# Side-chain swaps in a nanobody against an anti-sigma factor antagonist

Target, anti-sigma factor antagonist: MQKDDPLQVDVRDGSAAGTRIYQITGPITLPNLFTFQDSMRQGEPPQLAILDLTQVPYMDSAGMGSIINYFTHCQRRGIKLVIAGVSARVSELFKMTGVDTLIPMKDSIEAAEGLV

Starting nanobody (both chains are numbered sequentially): QVQLVESGGGLVQAGGSLRLSCAASRSDIPFIIFGWYRQAPGKQRELVADILSNGKTFYADSVKGRFTIARDNAKNTAYLQMNSLKPEDTAVYYCNAVSLDPDAPNLWGQGTQVTVSS

All structures and outcomes described here are computed, not measured, and real binding may differ.

1. The CDR1 and CDR3 swaps G35→E, P102→T and N106→S in the binder are predicted to weaken binding greatly. Originally, N106 rests against target G65 and N69, while G35 and P102 only graze the target. The mutant has no reliable pose, so the cause is unclear, and the starting design remains the running best.

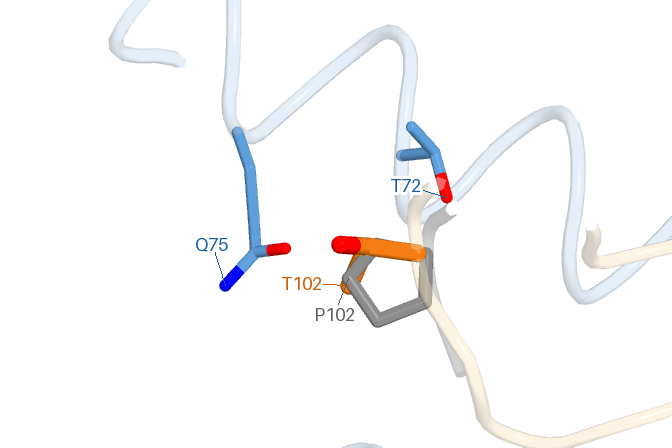
P102→T, overlaid on the earlier pose near target T72 and Q75, with the old side chain gray, the new one orange and target residues blue. The close-ups each come from a single predicted structure, whose polar contacts are dashed; only those that persist from model to model count as bonds in the text.

2. It seems that I32→R (CDR1) and N106→P (CDR3), when placed in the running best, are unfavorable to predicted binding. R32 keeps the contact with target T97 and adds a hydrogen bond to its backbone. However, P106 no longer reaches target N69, and binder V98 loses target M64, which may outweigh the new bond.

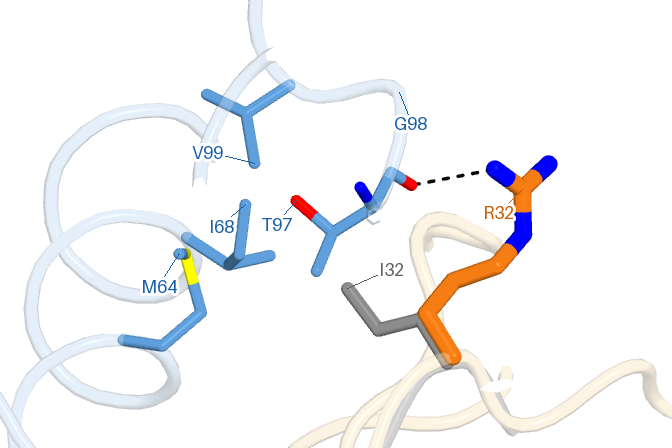
I32→R beside target M64, T97 and V99.

3. Consider I32→G, L52→Y and P105→Y, one in each CDR, which together improve predicted binding. Y52 keeps the leucine's contacts with target L93 and M96 and extends to T97, which G32 now scarcely meets. Y105 lies against target I68 and T72, where proline made little contact. The broad rings plausibly make up for the lost isoleucine, though no swap is isolated. All three are carried forward.

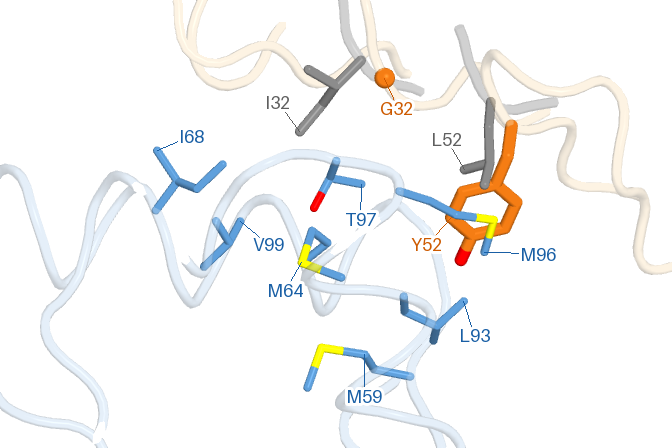
L52→Y and I32→G near target L93, M96 and T97.

4. The swaps G32→N (CDR1), F58→W (CDR2) and V98→Y (CDR3) in the binder are expected to weaken binding sharply. No dependable pose emerges. V98 had sat against target G65, where the helix backbone is exposed, and a tyrosine may not fit so close to it.

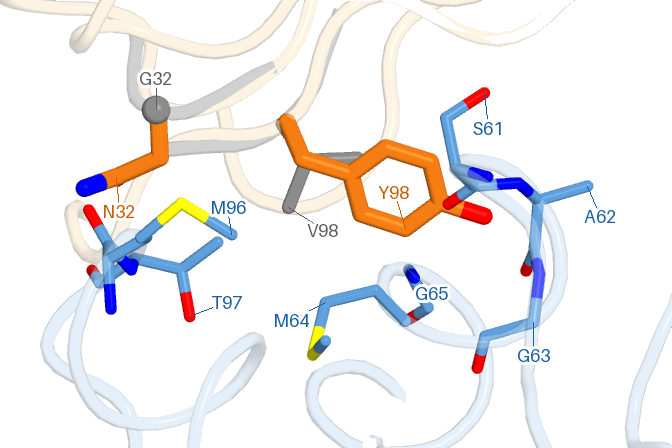
V98→Y and G32→N, overlaid on the earlier pose near target M64, G65 and T97.

5. It seems that G35→P (CDR1), S53→N and K56→R (both CDR2) are highly unfavorable to modelled binding. K56 had formed a salt bridge with target E92 and touched M96. Arginine keeps the charge, whereas proline could distort the strand at position 35, but the pose is too uncertain to tell which matters.

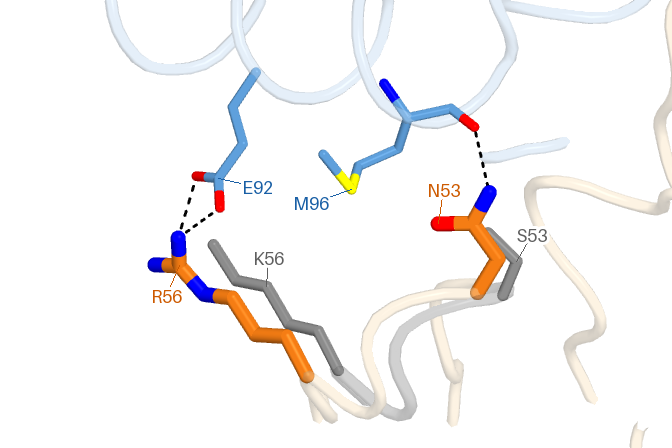
K56→R and S53→N near target E92 and M96.

6. Consider S53→L (CDR2) and N106→P (CDR3), which worsen predicted binding markedly and leave no credible pose. S53 only brushes target M96, but N106 hydrogen-bonds to the backbone of target G65. Proline cannot donate such a bond, which may contribute.

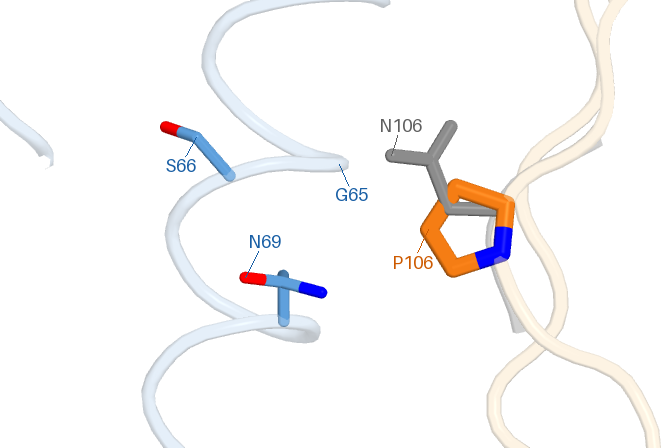
N106→P beside target G65, S66 and N69.

7. The swaps I33→F, S53→T and N106→D, one per CDR of the binder, are computed to weaken binding greatly. The complex is not placed with confidence. I33 had nestled among target S61, M64 and T97, where a ring may be too large, and aspartate lacks the amide donor of N106.

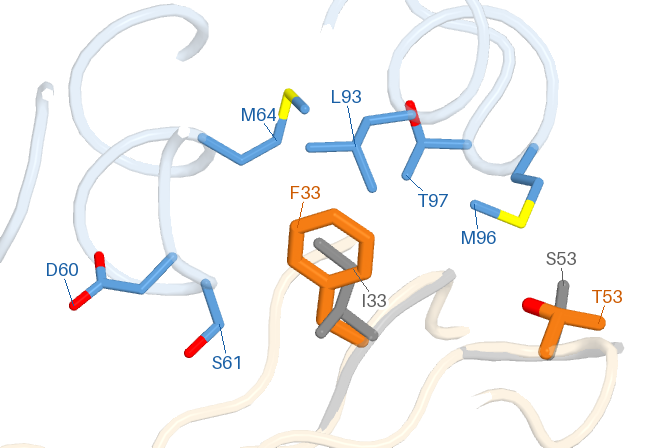
I33→F and S53→T near target S61, M64, M96 and T97.

8. It seems that the reversions Y52→L and Y105→P, joined by N106→G, are unfavorable to predicted binding. L52 trades target T97 for E92, P105 gives up the packing on target I68 and T72, and G106 makes no lasting contact. Binder N54 gains a hydrogen bond to target E92, apparently too little to offset the thinner CDR3 contact.

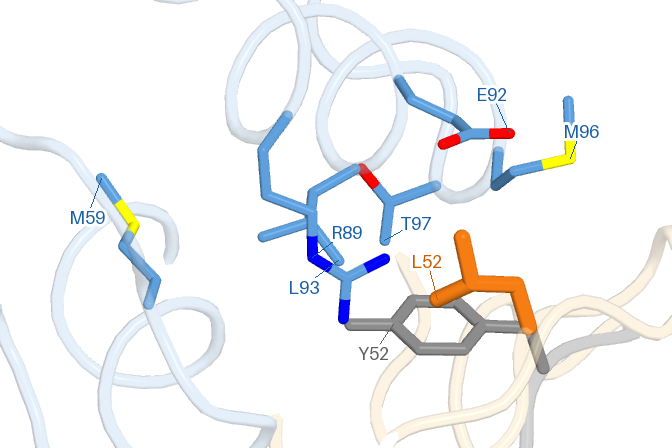
Y52→L near target E92, L93, M96 and T97.

9. Consider D101→G alone in CDR3, which improves predicted binding and is carried forward. The aspartate has no stable contact and the glycine only skims target L102, so the benefit is probably indirect, perhaps a loop that settles more easily. Binder Y52 and N54 now engage target E92. Binder I33 shifts from target M64 and T97 to L93, and binder D50 loses its bond to the side chain of target S61.

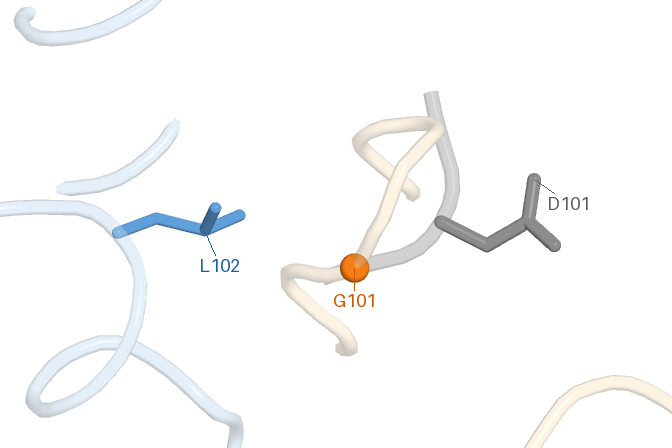
D101→G near target L102, with the old binder overlaid on the new pose.

10. The CDR2 and CDR3 swaps Y52→L, L100→W and G101→D in the binder are predicted to weaken binding severely. L100 fills a hydrophobic pocket of target I68, F71, V99, L102 and I103, and makes a backbone-to-backbone hydrogen bond with T97. W100 loses that bond and lies only on target G98 and L102, suggesting it is too bulky to enter. L52 also drops target E92, and D101 undoes the previous gain.

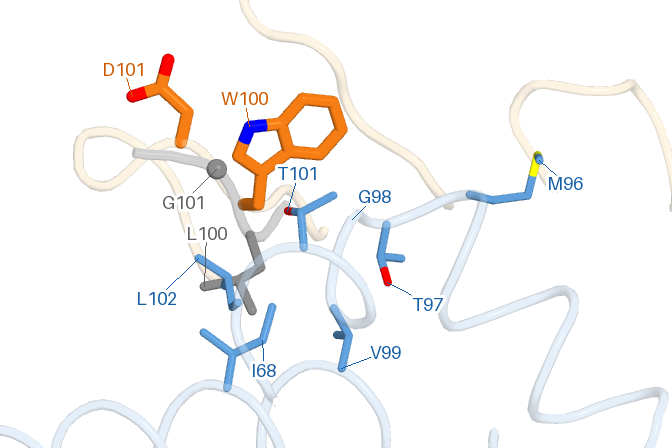
L100→W and G101→D near target I68, G98, V99 and L102.

11. It seems that Y105→G in CDR3, when placed in the running best, is unfavorable to modelled binding. Y105 has no persistent target contact at this stage, so direct contacts do not explain the result. The pose shifts, and binder L47 and D50 lose their packing on target D60. The tyrosine may help hold the loop's shape.

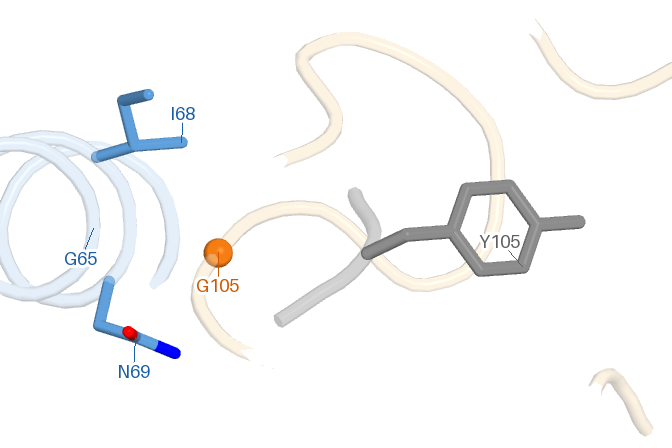
Y105→G near target G65, I68 and N69, with the old binder overlaid on the new pose.

12. Consider G32→N (CDR1) and S99→M (CDR3), which worsen expected binding substantially. N32 gains packing on target T97, while M99 hardly reaches target I68. Binder Y52 and N54 both lose target E92, and binder I33 moves off L93. The larger side chains may nudge CDR2 away from that helix.

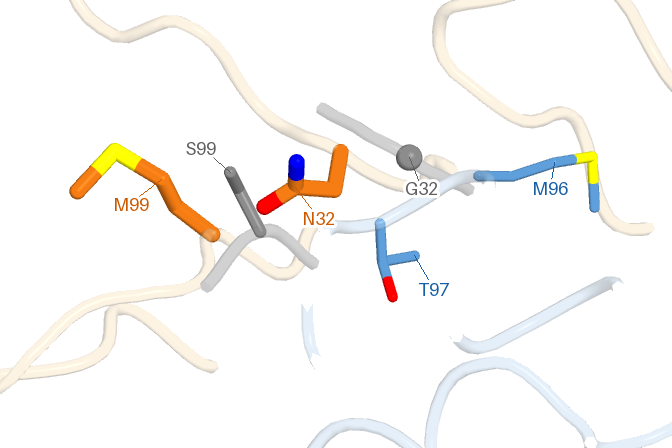
G32→N and S99→M near target M96 and T97.

13. The CDR2 and CDR3 swaps Y52→E, L100→I and G101→S in the binder are predicted to weaken binding greatly, with no trustworthy pose. Glutamate would bring like charge close to target E92, and isoleucine, which branches nearer the backbone, may fit the leucine's pocket poorly.

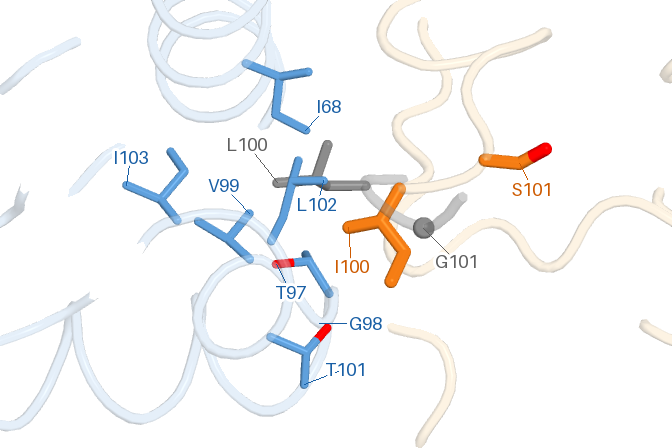
L100→I and G101→S near target I68, V99, L102 and I103.

14. It seems that G35→L (CDR1), G101→D and N106→D (both CDR3) are strongly unfavorable to computed binding. The pose is unresolved. Restoring D101 reverses a helpful swap, D106 may disturb the asparagine's hydrogen bond to target N69, and leucine adds bulk close to target S61.

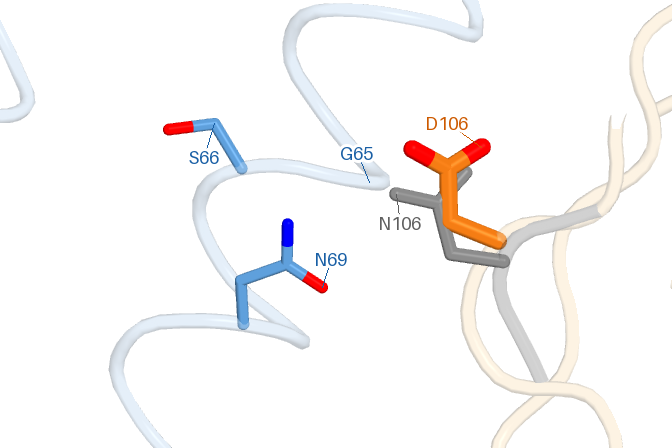
N106→D, overlaid on the earlier pose near target G65, S66 and N69.

15. Consider G35→S (CDR1), D50→E and Y52→R (both CDR2), which worsen predicted binding sharply. D50 had hydrogen-bonded to the backbone of target S61, a link that a longer side chain could overshoot. Arginine may suit target L93 and M96 less well than a ring does. Without a reliable pose, both ideas are tentative.

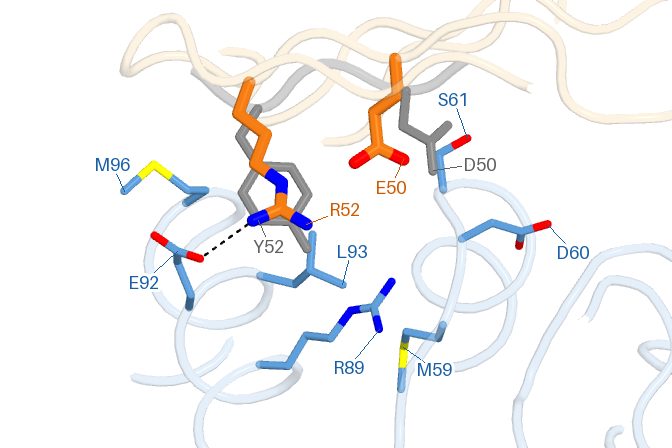
Y52→R and D50→E near target D60, S61, L93 and M96.

16. The CDR2 and CDR3 swaps Y52→G, K56→Y and N96→I in the binder are expected to weaken binding greatly, and yield no convincing pose. They remove the ring over target L93 and M96, the charge paired with E92, and the amide bonded to S61 and the backbone of A62. Any of these could matter.

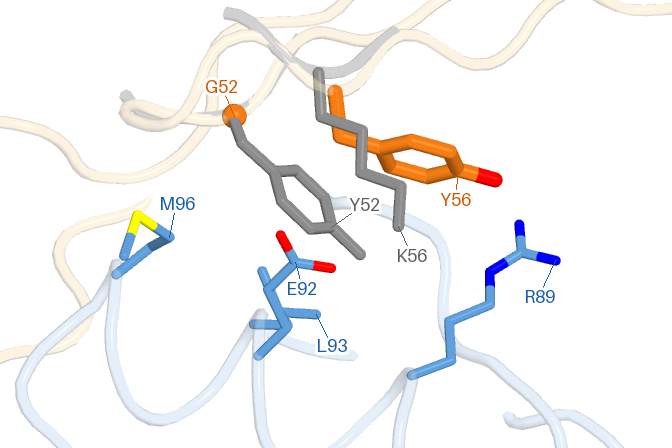
K56→Y and Y52→G, overlaid on the earlier pose near target E92, L93 and M96.

17. It seems that K56→H and F58→D, both in CDR2, are very unfavorable to predicted binding. D58 replaces packing on target R89 with a salt bridge, but H56 touches target M96 and loses the lysine's salt bridge to E92. Binder Y52 and N54 release E92 too, so the new ion pair appears a poor exchange for that network.

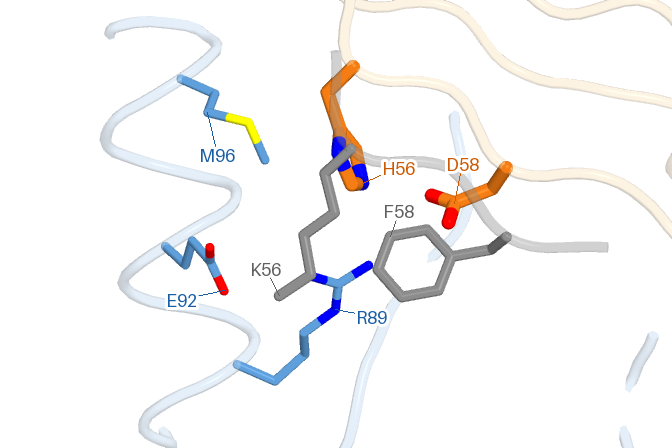
K56→H and F58→D near target R89, E92 and M96.

18. Consider Y52→W (CDR2) and V98→S (CDR3), which together improve predicted binding. W52 keeps target E92, L93 and M96 and also reaches R89. S98 only grazes target M64, G65 and I68, on which valine had packed, while binder I33 regains M64. Binder Y37 and N96 each lose a hydrogen bond. The wider ring or relief of crowding may explain the gain, and both swaps are kept.

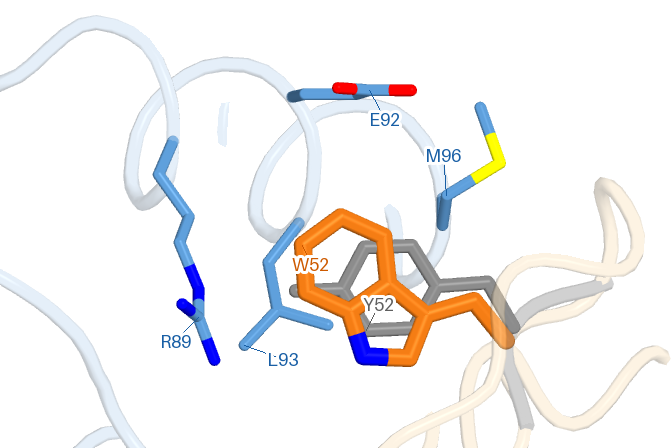
Y52→W against target R89, E92, L93 and M96.

19. The swaps G35→S (CDR1), S98→I and S99→W (both CDR3) in the binder are predicted to weaken binding severely. The original residues touch the target only lightly, around S61, I68 and T97. No confident placement results, and added bulk just ahead of binder L100 may keep it from seating.

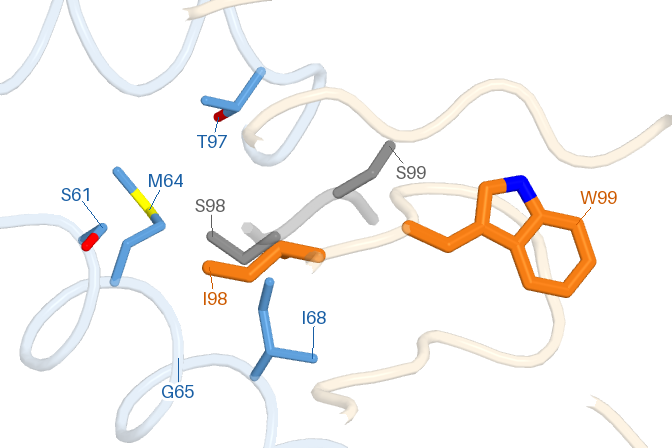
S98→I and S99→W near target M64, G65, I68 and T97.

The best design overall is mutant 18, which differs from the start by I32→G, L52→W, V98→S, D101→G and P105→Y. Its predicted binding is far better than the start's, and its interface is modelled with confidence.

Final nanobody: QVQLVESGGGLVQAGGSLRLSCAASRSDIPFGIFGWYRQAPGKQRELVADIWSNGKTFYADSVKGRFTIARDNAKNTAYLQMNSLKPEDTAVYYCNASSLGPDAYNLWGQGTQVTVSS

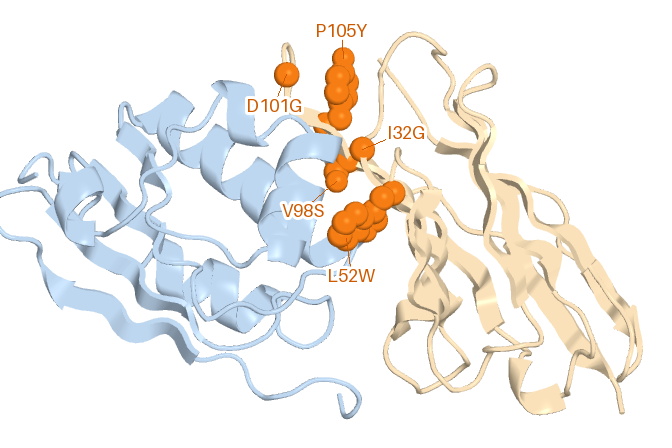
The final complex, with the target pale blue, the binder pale orange and side chains that differ from the start as orange spheres.

The predictions favor a binder with leucine at 100, filling the target pocket of I68, F71, V99, L102 and I103, and a large aromatic at 52, covering the target helix from R89 to M96. Beside that ring, binder K56 and N54 pair with target E92, and binder F58 rests on R89. Binder Y37, D50 and N96 supply hydrogen bonds to target D60–A62, as N106 does to G65 and N69. Binder I33 adds nonpolar contact with target M64 and L93, and framework R45 and W108 lie on target L30.

Away from these anchors, the predictions favor glycine at binder 101 and tyrosine over glycine at 105, along with small residues at 32, 35, 53, 98 and 99. They argue against replacing G35, L100 or N106, putting a charged or tiny residue at 52, or giving up the salt bridge to target E92. Only the swaps at 101 and 105 are tested alone, so the other preferences are inferred from combined mutants.